Mutations in an antibody Fv against a MftR C-terminal domain

Target, from the MftR C-terminal domain-containing protein of Sinosporangium siamense: MVGLLLVLGRDRFPPLIEALAAQPPGAPTTVLHGAFREAFAALSAKEIAAGHEREVFAATVPELLVANLRRSPDLIGEVCAIVADRAGCAEDDPRIRNAVGAVLGVVAMVWAQWARNSRLDGPAEIDKALAHLESGLSL

Starting Fv: VH: QVQLVQSGAEVKKPGSSVKVSCKASGGSFSSLWIGWVRQAPGQGLEWMGVIYPYFGTTDYPQRFQGRVTITADESTATAYMELRSLRSDDTAVYYCARISYDYPPGTGFDYWGQGTLVTVSS VL: DIQMTQSPSSLSASVGDRVTITCRASDMDDDDLNWYQHKPGEAPKLLIYSASNLQTGVPSRFSGSGSGTDFTLTINNLQPEDFATYYCQQDDNNLYSFGGGTKVEIK

The site is largely helical, taking in target residues R37 to E53 and P123 to K128, along with the loop from S118 to D121. At the start, VH Y52, Y54 and F55 sit against the region around target D121 and D127, CDR-H3 lies along target A45 to E53, and VL meets target S44 to K46. Numbering is sequential along each chain. All structures and binding effects here are computed, and none is an experimental measurement.

Step 1 is VH F29->S, which is predicted to weaken binding sharply. F29, in CDR-H1, has no stable contact with the target, yet the variant cannot be placed reliably. The contacts do not explain this, though the ring may support the loop in this sequence context.

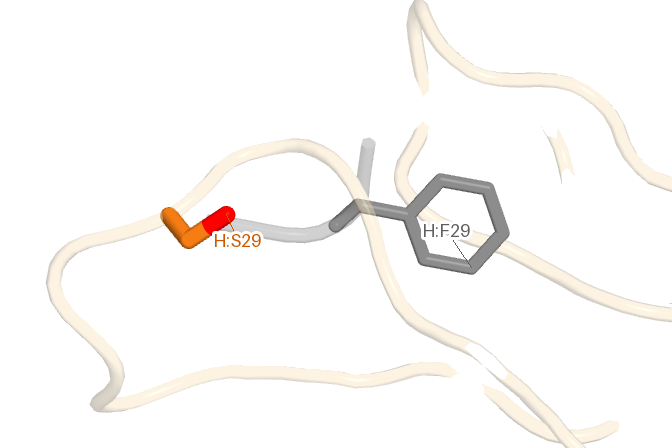
VH F29->S overlaid on the earlier pose, with the old side chain gray, the new one orange, and no target residue (blue in the close-ups) near enough to draw. In every panel, a dashed line is a polar contact in that particular model; the text goes by what most predictions agree on, which may be fewer bonds.

Step 2 is VH F55->Y + VL D31->K + VL D91->K + VL N93->S. Predicted affinity is much lower, and the binding mode becomes uncertain. VH F55 rests against target R37, F40, A41, P123 and D127. Both VL aspartates graze target K46, and VL N93 grazes S44 and E47. New lysines could repel K46, but no single mutation can be blamed.

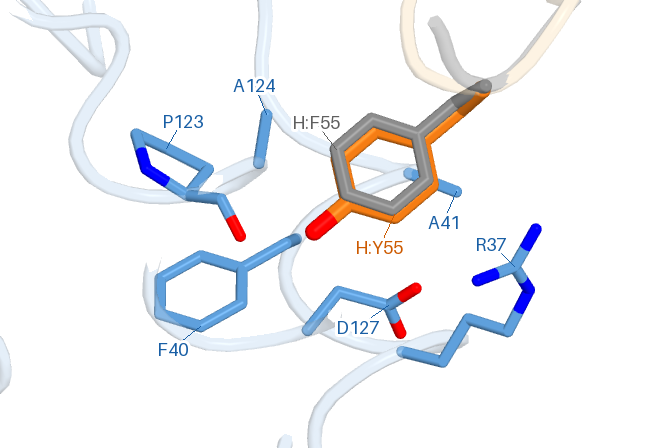
VH F55->Y overlaid on the earlier pose, among target R37, F40, A41, P123, A124 and D127.

Step 3, VL D32->L, is predicted to weaken binding greatly. This CDR-L1 aspartate lies against target K46 and forms a salt bridge with it. Leucine cannot pair with that charge, which may be why no dependable pose emerges.

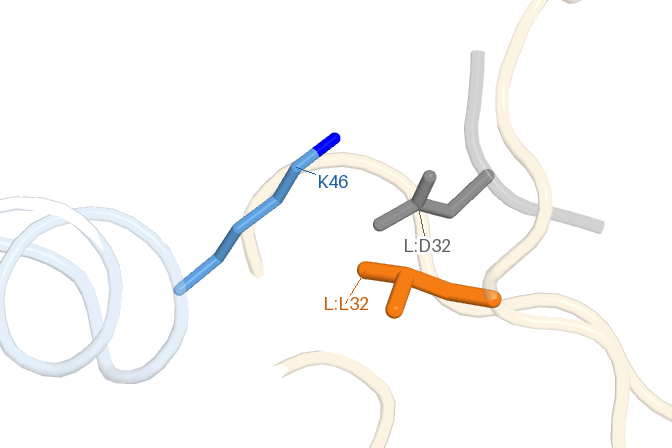
VL D32->L beside target K46.

Step 4 is VH Y52->F, and predicted affinity is far lower. Y52, in CDR-H2, touches target I48 and D121 and hydrogen-bonds to D121. Phenylalanine lacks only the hydroxyl, yet the placement becomes unreliable, suggesting that the polar link matters.

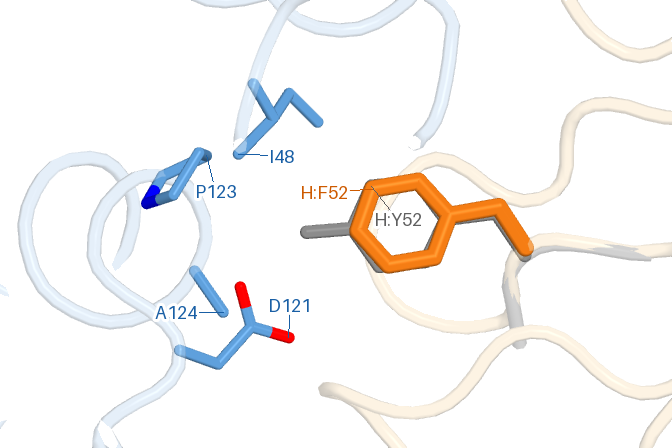
VH Y52->F overlaid on the earlier pose, with target I48, D121, P123 and A124.

Step 5, VL D32->A, is predicted to weaken binding and leaves the pose unresolved. Alanine, like leucine, cannot form the salt bridge to target K46. A small and a large neutral residue both fall short, pointing to the lost charge as the shared cause.

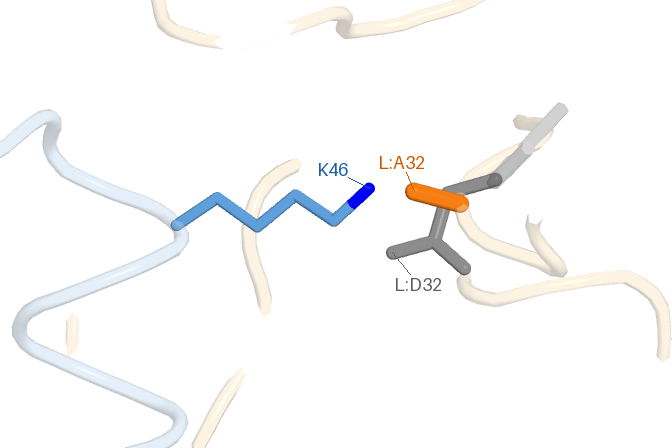
VL D32->A next to target K46.

Step 6 is VH F55->Y + VH Y101->L + VH Y103->K + VL D31->Y. Predicted affinity is much lower, with no trustworthy arrangement of the complex. The set alters the F55 ring, replaces the tyrosines resting on target A45 and A49 (Y101) and E53 (Y103), and removes an acid near K46. F55->Y also appears in step 2, but neither step isolates it.

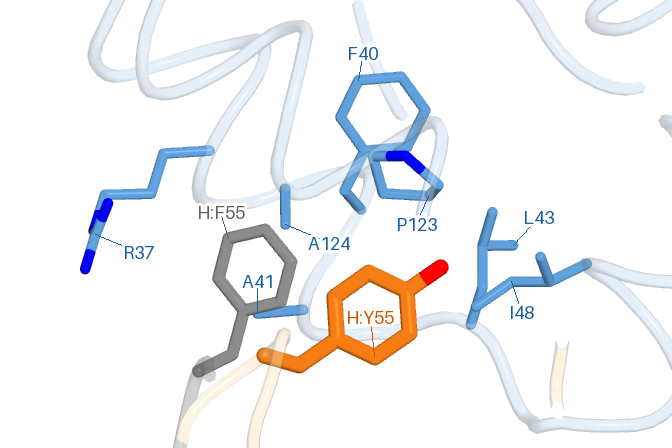
VH F55->Y overlaid on the earlier pose, with target R37, F40, A41, L43, I48, P123 and A124.

Step 7, VH S31->T, is predicted to weaken binding. S31 only brushes target D121, and the threonine variant has no well-defined pose. The added methyl may crowd the loop, but so faint a contact explains little.

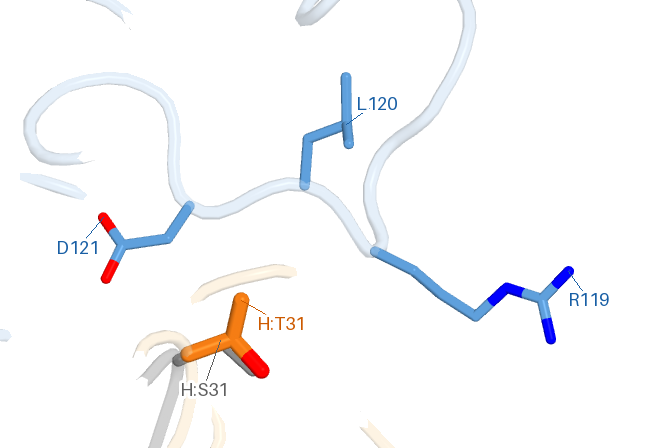
VH S31->T near target R119, L120 and D121.

Step 8 is VH F55->G, which is predicted to weaken binding severely. Glycine removes the ring that spans target R37, F40 and A41 on one helix and P123 and D127 on the other. Losing that packing probably accounts for the uncertain placement. The starting design is still the running best.

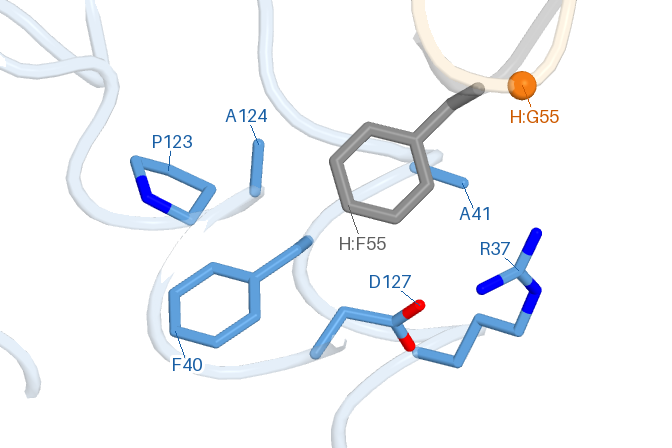
VH F55->G overlaid on the earlier pose, facing target R37, F40, A41, P123, A124 and D127.

Step 9 is VH F109->L. Predicted affinity is higher, and this becomes the running best. Neither side chain, at the base of CDR-H3, holds a contact with the target. Elsewhere, VH F55 gains packing on target A124, and VL N93 settles against S44. The effect seems indirect, perhaps an adjustment in how VH and VL sit together.

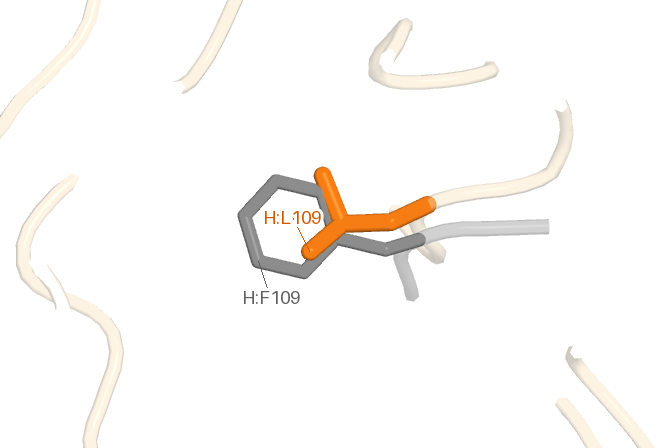
VH F109->L, with no target residue close enough to draw.

Step 10, VH Y52->R, is predicted to strengthen binding and is carried forward. Arginine replaces the tyrosine's hydrogen bond and packing at target D121 with a salt bridge, and also hydrogen-bonds to the F40 backbone. VH S30 gains a hydrogen bond to target K128, while VH S31 meets L120 and bonds to the D121 backbone. VH F55 loses target P123, and VH T57 loses its bond to the A41 backbone. A long, positive side chain appears to suit this acidic spot.

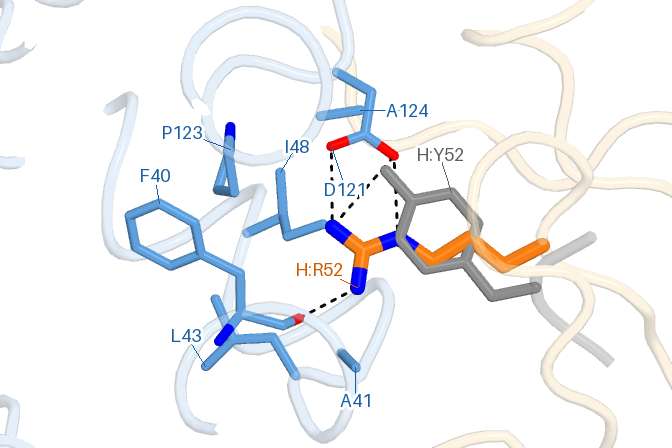
VH Y52->R with target F40, A41, L43, I48, D121, P123 and A124.

Step 11 is VH R52->A, and predicted affinity is far lower than for the running best. Alanine can make neither the salt bridge to target D121 nor the bond to the F40 backbone, and the pose is in doubt. Together with Y52->F, this suggests that the position needs a polar group able to reach D121.

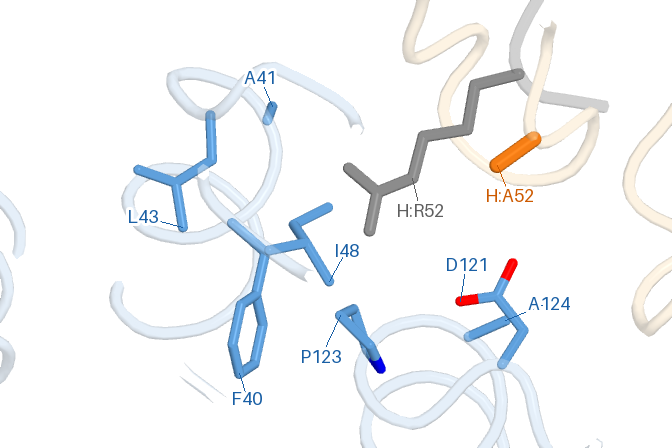
VH R52->A with target F40, A41, L43, I48, D121, P123 and A124.

Step 12, VH Y103->V, leaves predicted affinity about unchanged. In the running best, Y103 lies against target H52, E53 and V56, whereas valine keeps no lasting contact. That packing apparently contributes little. The mutation is not adopted.

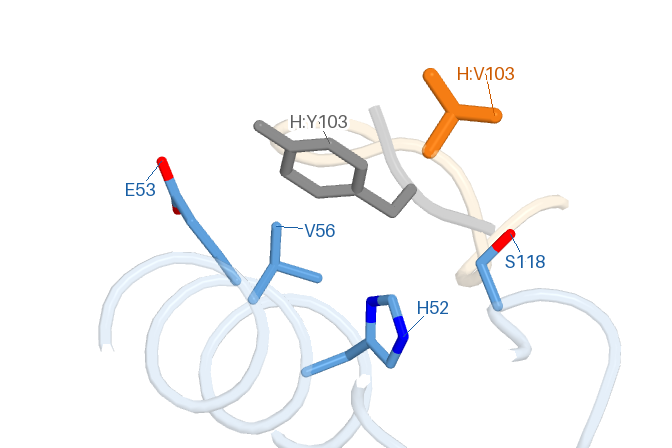
VH Y103->V near target H52, E53, V56 and S118.

Step 13 is VH F29->S + VH R52->Y + VH P53->I + VH G108->R. The set is predicted to strengthen binding and becomes the running best. S29 lightly touches target R119. Y52 trades the arginine's salt bridge and F40 bond for a hydrogen bond and packing at D121, while I53 and R108, like the residues they replace, make no stable target contact. VH F55 regains target P123, and the contacts that VH S30 and S31 gained in step 10 disappear.

No one mutation can take the credit. F29->S is costly alone in step 1, and R52->Y reverses an earlier gain, so their effects probably depend on the surrounding sequence.

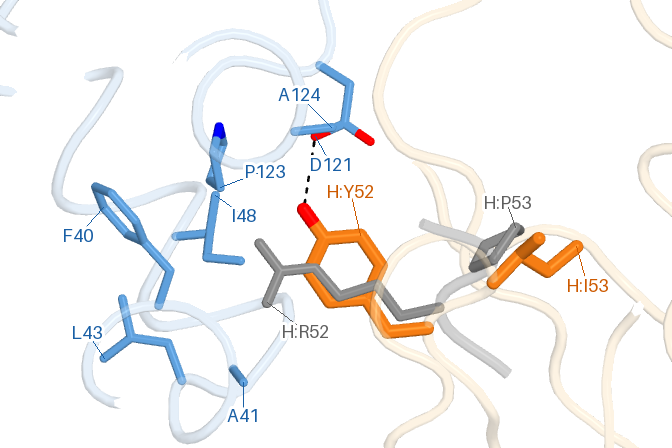
VH R52->Y + VH P53->I with target F40, A41, L43, I48, D121, P123 and A124.

Step 14 is VH S30->V. Predicted affinity is higher, and the running best takes up the valine. Serine only skims target R119 and D121, but valine packs against R119, plausibly along the nonpolar part of its side chain. VH D102 also comes to rest on R119, and the VH G106 backbone gains a hydrogen bond to target E53.

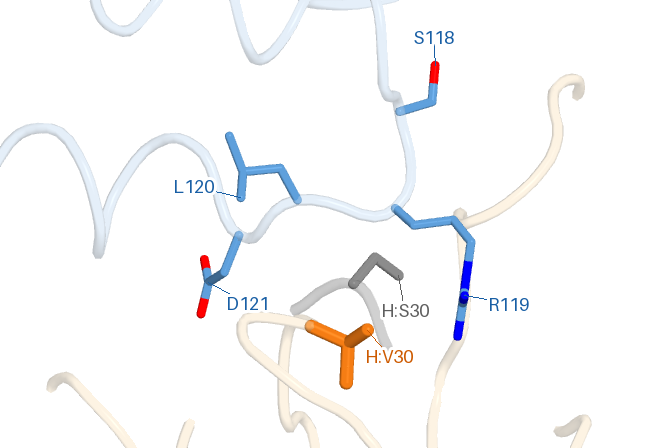
VH S30->V with target S118, R119, L120 and D121.

Step 15, VH G106->D, is predicted to weaken binding and is dropped. The backbone hydrogen bond to target E53 is lost, and aspartate makes no stable contact in its place. VH P104 leaves E53, although VH P105 gains target A49. The new acid may be repelled by E53, or the loop may need glycine's flexibility.

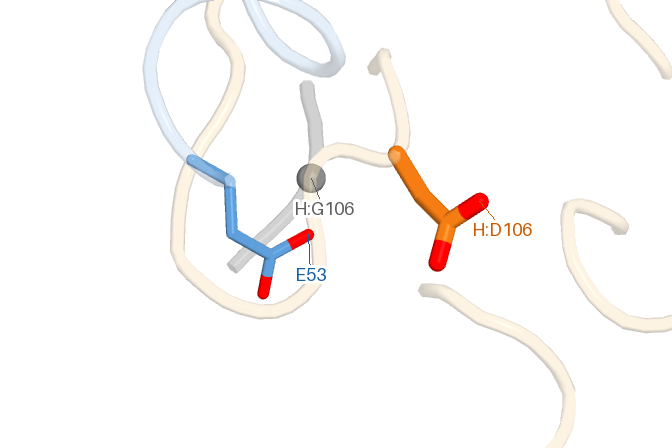
VH G106->D beside target E53.

The overall best is the design from step 14, carrying VH F29->S + S30->V + P53->I + G108->R + F109->L, with tyrosine restored at VH 52 and VL unchanged. Its predicted affinity is far higher than that of the start, and its interface is modelled with confidence.

Final Fv: VH: QVQLVQSGAEVKKPGSSVKVSCKASGGSSVSLWIGWVRQAPGQGLEWMGVIYIYFGTTDYPQRFQGRVTITADESTATAYMELRSLRSDDTAVYYCARISYDYPPGTRLDYWGQGTLVTVSS VL: DIQMTQSPSSLSASVGDRVTITCRASDMDDDDLNWYQHKPGEAPKLLIYSASNLQTGVPSRFSGSGSGTDFTLTINNLQPEDFATYYCQQDDNNLYSFGGGTKVEIK

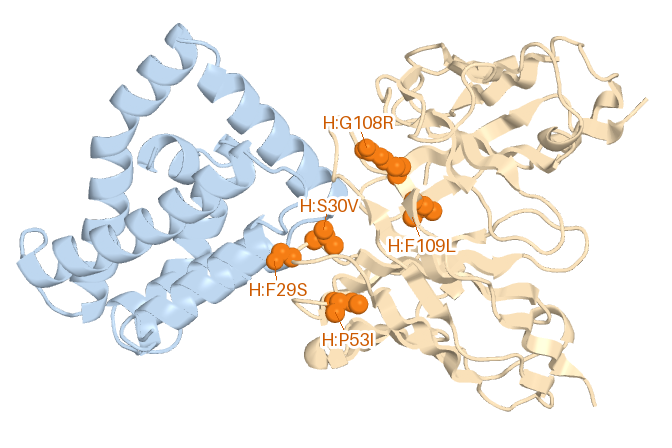
The final complex, with the target pale blue, the Fv pale orange, and side chains that differ from the start as orange spheres.

Against this target, the predictions favor a long hydrogen-bond donor at VH 52, tyrosine or arginine, to engage D121. They favor keeping phenylalanine at VH 55, across target R37, F40, P123 and D127. Its neighbor VH Y54 hydrogen-bonds to D127, and VH W33 covers target S44 and A45, though neither is varied. At the target's loop, valine is preferred to serine at VH 30 for packing on R119, which also forms a salt bridge with VH D102 in the final model.

Around target K46, the predictions favor an acidic VL surface. Aspartate is preferred at VL 32, although in the final model it packs against K46 while VL D30 supplies the salt bridge. In CDR-H3, glycine is favored at VH 106, bonding to target E53 through its backbone, and leucine at VH 109, away from the target. VH 103 tolerates valine.

The changes to avoid, by these predictions, are nonpolar residues at VH 52 or VL 32, removal of the VH 55 ring, threonine at VH 31, aspartate at VH 106, and serine at VH 29 on its own in the starting sequence.